# Mutations in a helical minibinder against a DUF2190 protein

A loop aspartate with several acidic neighbors marks this site on a DUF2190 domain-containing protein from Hyphomicrobiales. The binder is a helical protein of 94 residues. All structures and outcomes here are computed predictions, and none has been measured in an experiment.

Target sequence: MGLNRKLPARDAGYQNVQYLRKTIGVADMAKVVKLGTIPAGALILKPQSGVQVNTVFNSATTTVLDIGSAADGDLYATDLDVKTAAAFVPLDEAVSMVVTVDTELTCTLAETGTAATAGSAVVVIAFLPNN

Starting binder: NLYILMYQVYKVKYLVKKYPGNKKILDKLLKIAVKIRRRIKKETKRVKRQIAELEAQGAEDSEEYEYLKEELKILKKLLAIVEKLIKKIDKALA

The predicted pose of the binder on its target:
Amino acid sequence: MGLNRKLPARDAGYQNVQYLRKTIGVADMAKVVKLGTIPAGALILKPQSGVQVNTVFNSATTTVLDIGSAADGDLYATDLDVKTAAAFVPLDEAVSMVVTVDTELTCTLAETGTAATAGSAVVVIAFLPNN
Amino acid sequence: NLYILMYQVYKVKYLVKKYPGNKKILDKLLKIAVKIRRRIKKETKRVKRQIAELEAQGAEDSEEYEYLKEELKILKKLLAIVEKLIKKIDKALA
């Protein structure tokens, strides 16, 4: 009878995708919203990261979203349109997706025209941790 | 191109002044101004990255570095102008 050489059923983390997920709405307008911290060495998965607009923001003229860090609020996404369609809008900046130091990510909604009374979206940052 | 962004910013500024009570025109100009702001922001990131690359190479005394620093200065001015225009148009549409 041989020993079972298979690792435990749970993945020990080397293949796990992790994510930051935050629901944002009208109450978050013009506020820096904390998304959570990505550890040093992590790789952000750019095609799977961005904002899913569930209810378009109804600011009269424009509603946009920045995604970045405290040091650079639009590091990963600049003025993403969250008014035109209820769709997924991916990160749009051509920056390295490797995070070199523990980094708290943030997002900020901004609008023009009459203030929104409706709008809901989920910001998702998917990543592979180094550890 | 920087000259195109300059032209567009000043054209919007002129049109806002020409049509101060026309809410249909001002609504269109506000959408255009936000698009121009996005282009200025993205161009600013590009120029900042090129400046950082030259700094990493120790090339701060090059003509290219001075040209990029001047471009950055103009982009910062354009961003300030377009932000003021957005606020002005936004108030006029209230």
């Amino acid at each position: 009878m041989g020993l079972n050489r298979k690792l435990p059923a749970r993945d020990a983390g080397y293949q796990n995708v992790q994510y930051l997920r935050k629901t944002i709405g009208v109450a978050d307008m013009a506020k820096v919203v904390k998304l959570g911290t990505i550890p040093a060495g992590a790789l952000i998965l750019k095609p799977q990261s961005g904002v899913q607009v569930n209810t378009v923001f109804n600011s009269a003229t424009t509603t946009v979203l920045d995604i970045g860090s405290a040091a650079d609020g639009d590091l990963y996404a600049t003025d993403l349109d969250v008014k035109t369609a209820a769709a997924f809008v991916p990160l749009d900046e051509a920056v390295s997706m490797v995070v070199t130091v523990d980094t708290e990510l943030t997002c900020t909604l901004a609008e023009t025209g009459t203030a929104a009374t409706a709008g809901s979206a989920v910001v998702v940052i998917a990543f592979l941790p180094n550890n | 191109n920087l000259y195109i962004l300059m032209y567009q910013v000043y054209k919007v500024k002129y049109l806002v002044k020409k049509y101060p009570g026309n809410k249909k025109i001002l609504d269109k100009l506000l959408k255009i101004a936000v698009k121009i702001r996005r282009r200025i922001k993205k161009e600013t990131k590009r120029v900042k990255r090129q400046i950082a690359e030259l700094e990493a190479q120790g090339a701060e005394d090059s003509e290219e570095y001075e040209y990029l620093k001047e471009e950055l200065k103009i982009l910062k001015k354009l961003l300030a102008i377009v932000e003021k225009l957005i606020k002005k148009i936004d108030k006029a549409l209230a």

That aspartate, target Asp79, meets Arg37, Arg38 and Lys41 on the binder's second helix. Earlier turns of the helix rest on target threonines, while later turns face more carboxylates. Each variant is a mutation of the running best, initially the starting binder.

## Val34Glu

Val34Glu lowers predicted affinity and is dropped. The valine, on helix 2, rests against target Thr62, whereas the glutamate variant cannot be docked with confidence. A long, charged side chain probably suits this small contact poorly.

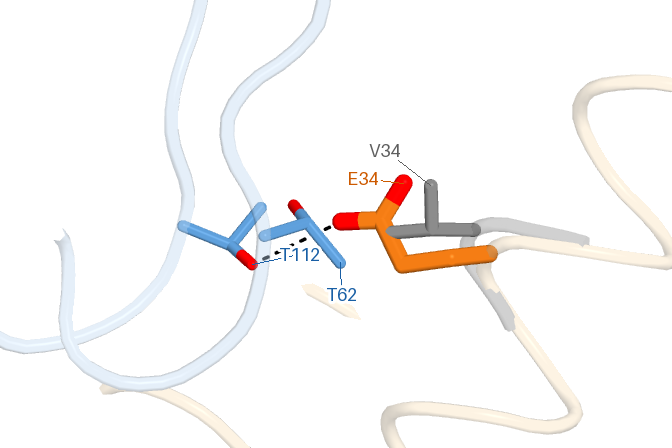
Val34Glu, with the old side chain in gray, the new one in orange and target Thr62 and Thr112 in blue. Dashes in these pictures mark polar contacts in a single prediction; the text counts only contacts that most of the models share.

## Lys41Tyr

The calculation disfavors Lys41Tyr, so lysine stays. It forms salt bridges with target Asp66 and Asp79 and lies against Thr78. Tyrosine gives no reliable complex, plausibly because its neutral ring cannot replace those ion pairs.

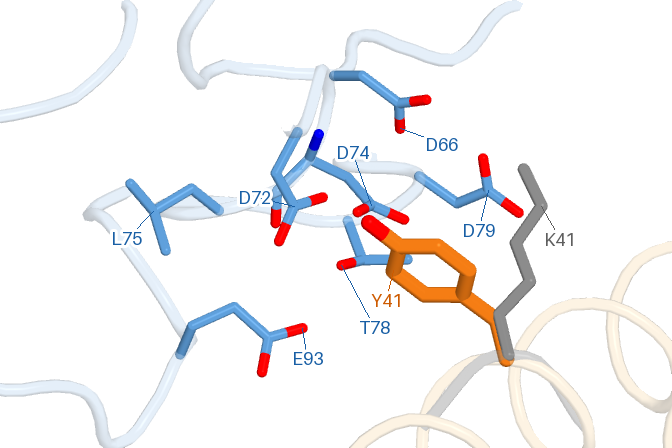
Lys41Tyr laid onto the earlier design's pose, near target Asp66, Asp74, Thr78 and Asp79.

## Leu30Phe

With Leu30Phe the modelled interface deteriorates, and the mutation is discarded. Leucine, early in helix 2, touches target Thr61 and Thr112. The rigid phenyl ring may be too bulky there, though the variant's placement is too uncertain to show a clash.

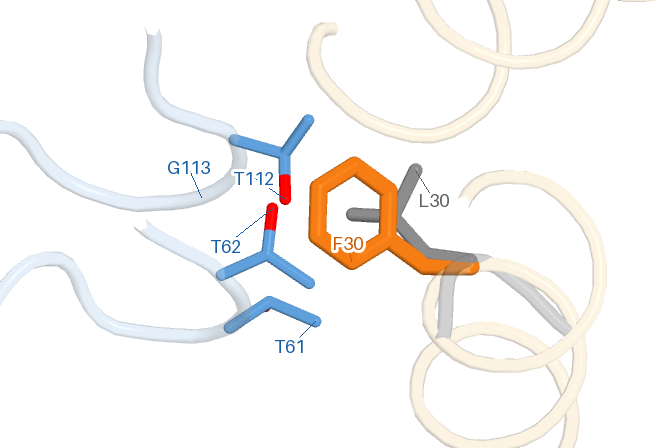
Leu30Phe laid onto the earlier design's pose, beside target Thr61, Thr62, Thr112 and Gly113.

## Lys31Leu

Lys31Leu leaves predicted affinity about the same and is not adopted. Both side chains lean on target Thr61, suggesting that this contact does not depend on lysine's charge.

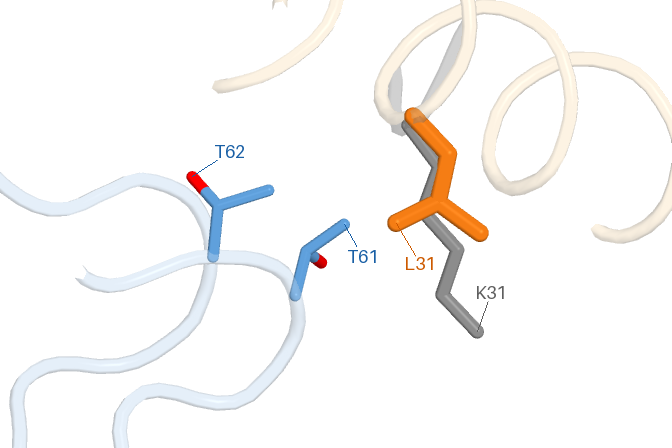
Lys31Leu beside target Thr61 and Thr62.

## Arg38Lys

Arg38Lys is predicted to boost binding and becomes the running best. Arginine hydrogen-bonds to the backbone of target Thr78, touches Asp79 and pairs with Asp92. Lysine keeps that salt bridge, lies against both Thr78 and Asp79, and moves the hydrogen bond to the Asp79 backbone. Binder Lys45 also gains a hydrogen bond to the backbone of target Asp74. The smaller cation may let the helix settle more comfortably against these loops.

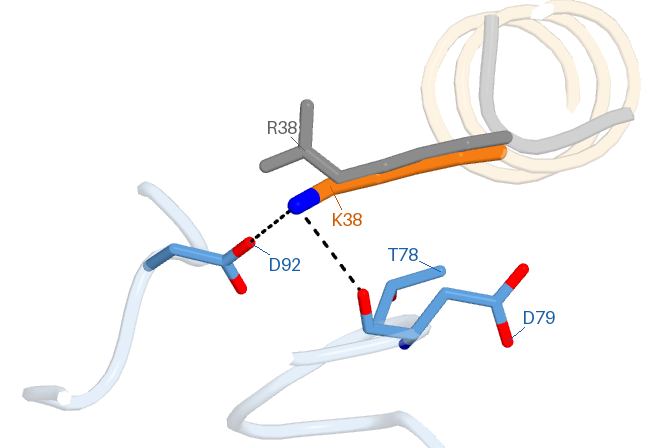
Arg38Lys with target Thr78, Asp79 and Asp92.

## Arg37Glu

Predicted affinity is far lower with Arg37Glu, which is rejected. Arginine forms a salt bridge with target Asp79, and no dependable binding arrangement emerges after the charge reversal. Repulsion between the two carboxylates is a likely contributor.

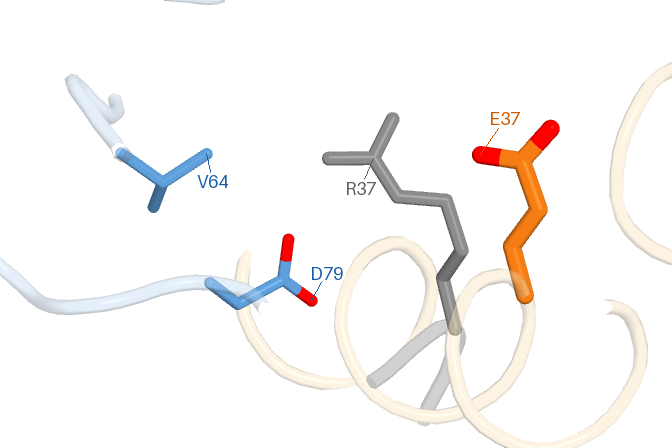
Arg37Glu near target Val64 and Asp79.

## Lys45His

The modelled interface improves greatly with Lys45His, which is carried forward alongside Arg38Lys. Lysine, farther along helix 2, forms salt bridges with target Asp72 and Asp74. Histidine instead hydrogen-bonds to Asp72, Asp74 and Glu93, nestling against all three and Leu75. Binder Arg49 also comes into contact with target Ala94. A compact polar ring seems to match this acidic cluster better than a flexible amine does.

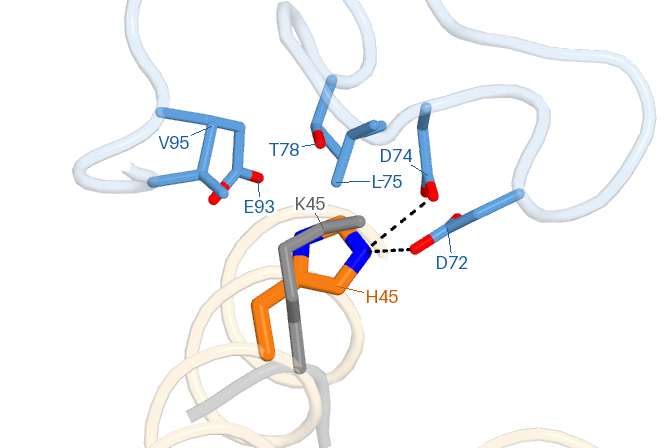
Lys45His among target Asp72, Asp74, Leu75 and Glu93.

## Lys41Gln

Lys41Gln is strongly disfavored by the calculation and is set aside. Lysine bridges target Asp66 and Asp79, while the glutamine variant has no trustworthy placement. Glutamine can donate hydrogen bonds but is neutral, which points to a need for positive charge here.

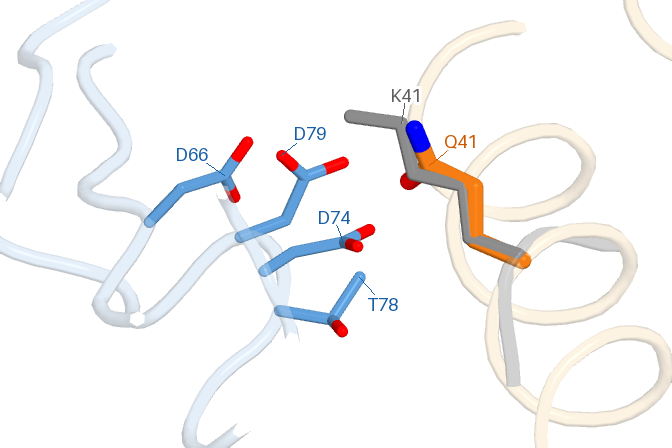
Lys41Gln with target Asp66, Asp74, Thr78 and Asp79.

## Arg49Ile

Arg49Ile is predicted to diminish binding, so arginine remains. At this end of the interface, isoleucine touches target Val95 in place of Ala94, and binder Lys38 loses contact with target Thr78. The new hydrophobic contact apparently fails to repay what is lost.

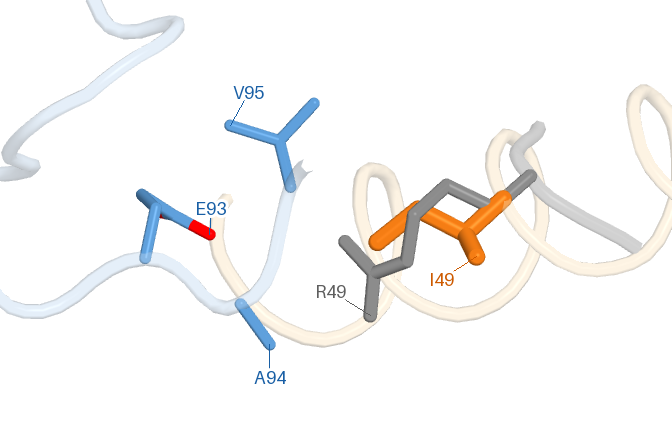
Arg49Ile beside target Glu93, Ala94 and Val95.

## Asp90Lys

With Asp90Lys, predicted affinity is much lower, and the running best stands. The aspartate reaches from helix 3 to touch target Thr112 and hydrogen-bond to the Gly113 backbone. The lysine variant yields no convincing complex. Lysine cannot accept a hydrogen bond as a carboxylate does, which may explain why extra positive charge fails here despite the acidic site.

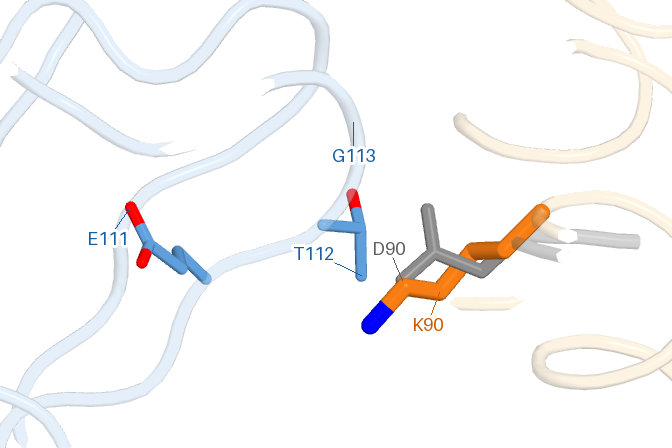
Asp90Lys near target Glu111, Thr112 and Gly113.

## Lys41Arg

The calculation favors Lys41Arg, and it joins the running best. Arginine preserves the salt bridges to target Asp66 and Asp79 and the contact with Thr78, and adds a salt bridge and packing with Asp74. Its broad guanidinium group probably spans these carboxylates better, outweighing the lost pairing of binder Lys42 with target Glu93.

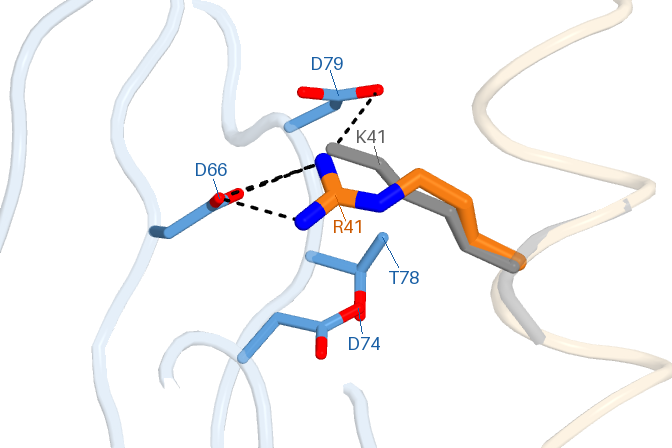
Lys41Arg with target Asp66, Asp74, Thr78 and Asp79.

## His45Lys

The modelled interface deteriorates sharply on the reversion His45Lys, so histidine is retained. Lysine recovers its salt bridges to target Asp72 and Asp74 but gives up the ring's hydrogen-bond network, which includes Glu93. Binder Lys38 and Arg41 lose packing against target Thr78 and Asp74, respectively. Bonds return from binder Lys38 to the target Asp79 backbone and from binder Lys42 to target Glu93, yet histidine's fit appears to matter more.

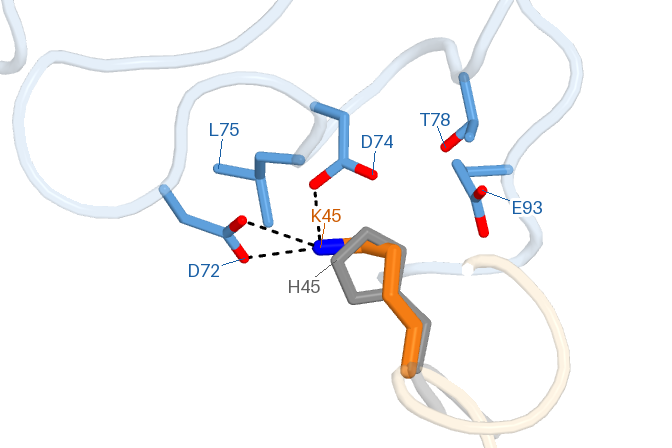
His45Lys among target Asp72, Asp74, Leu75 and Glu93.

## Val34Leu

Val34Leu is predicted to diminish binding greatly and is not kept. Where valine sits against target Thr62, leucine only grazes Thr61, Thr62 and Thr112. Binder Asp27 and Lys31 both lose hold of target Thr61, and the contacts of binder Lys38 and Lys42 shift. The longer side chain may prop this end of the helix away, a reading that also fits the glutamate result.

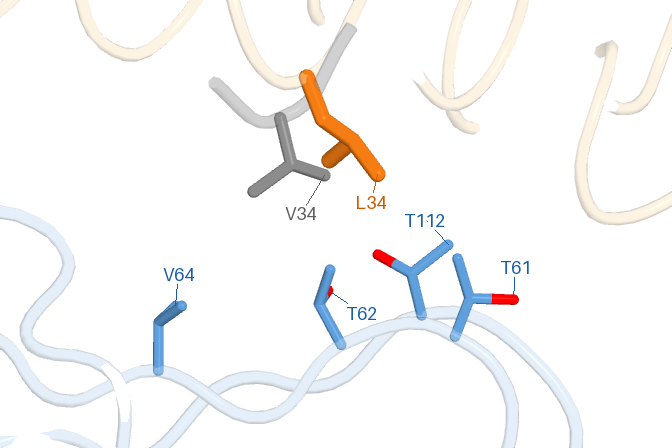
Val34Leu beside target Thr61, Thr62, Val64 and Thr112.

## Arg37Lys

Arg37Lys gives far lower predicted affinity, leaving arginine in place. The salt bridge to target Asp79 disappears, and lysine finds no lasting partner. As with Val34Leu, binder Asp27 and Lys31 lose their contacts with target Thr61. Charge alone seems insufficient, and arginine's reach or forked head is probably needed.

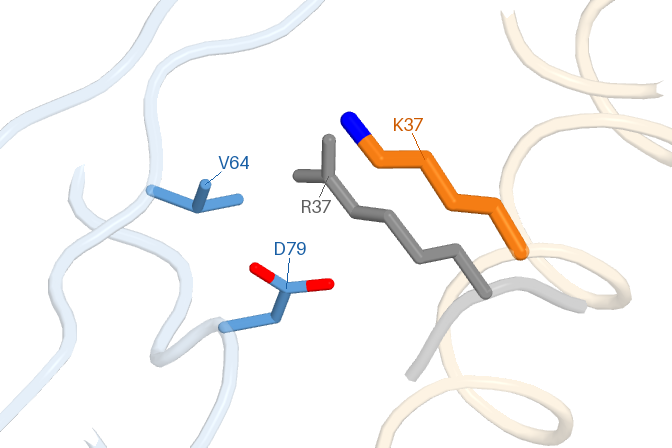
Arg37Lys near target Val64 and Asp79.

## Arg37Asp

The calculation heavily disfavors Arg37Asp, and it is discarded. A short acid replaces the partner of target Asp79, and the binder can no longer be positioned reliably. This is consistent with losing both the charge and the reach of arginine.

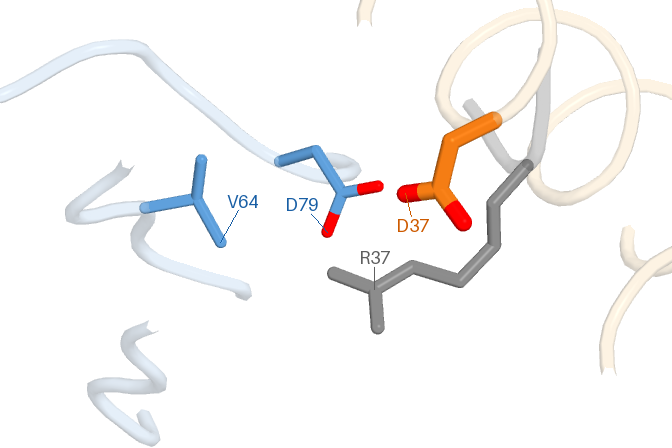
Arg37Asp near target Val64 and Asp79.

## Lys13Ile

Predicted binding is essentially unchanged by Lys13Ile, which is not carried forward. The position lies on helix 1, where neither side chain makes a persistent contact with the target.

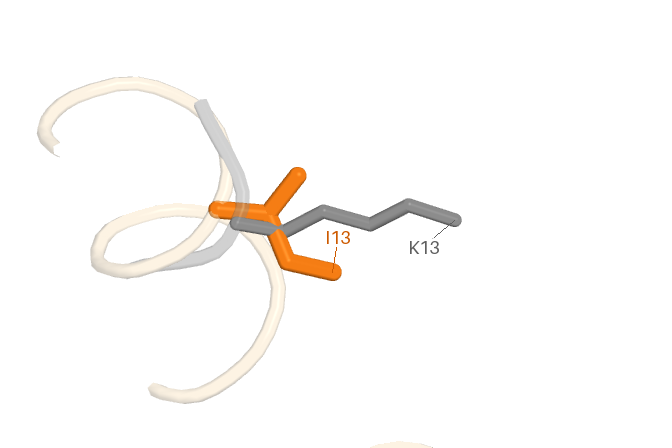
Lys13Ile, with no target residue close enough to be drawn.

## Arg38Lys/Lys41Arg/Lys45His

The best design overall is Arg38Lys/Lys41Arg/Lys45His. Its predicted affinity is far higher than the starting binder's, and its interface is modelled with confidence.

Final binder: NLYILMYQVYKVKYLVKKYPGNKKILDKLLKIAVKIRKRIRKETHRVKRQIAELEAQGAEDSEEYEYLKEELKILKKLLAIVEKLIKKIDKALA

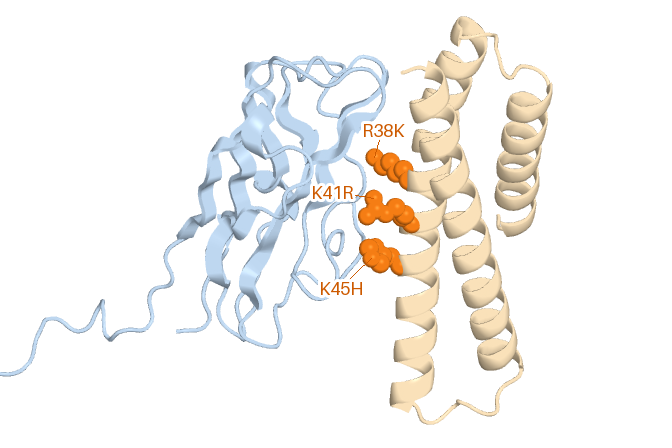
The final complex, with the target in pale blue, the binder in pale orange and the Arg38Lys/Lys41Arg/Lys45His side chains as orange spheres.

## What this target wants from a binder

The predictions favor a helix that presents particular basic and polar side chains to the acidic loops. They prefer arginine at binder position 37 for target Asp79, and at 41 for target Asp66, Asp74 and Asp79. Lysine is preferred to arginine at 38, where it shares target Asp92 with binder Lys42. Histidine at 45, bonded to target Asp72, Asp74 and Glu93, brings the largest predicted gain, and arginine fares better than isoleucine at 49.

Against the target's threonines, the calculation favors the modest aliphatic side chains of binder Leu30 and Val34, with binder Asp90 bonding to the target Gly113 backbone. Binder Asp27 hydrogen-bonds to target Thr61 but, like binder Lys42, is untested by mutation. Binder positions 13 and 31 each tolerate a hydrophobic replacement without benefit.

The predictions argue against larger side chains at 30 and 34, acids at 37, neutral residues at 41 and lysine at 90. They also warn against treating lysine and arginine as interchangeable, since the preference reverses between adjacent positions 37 and 38.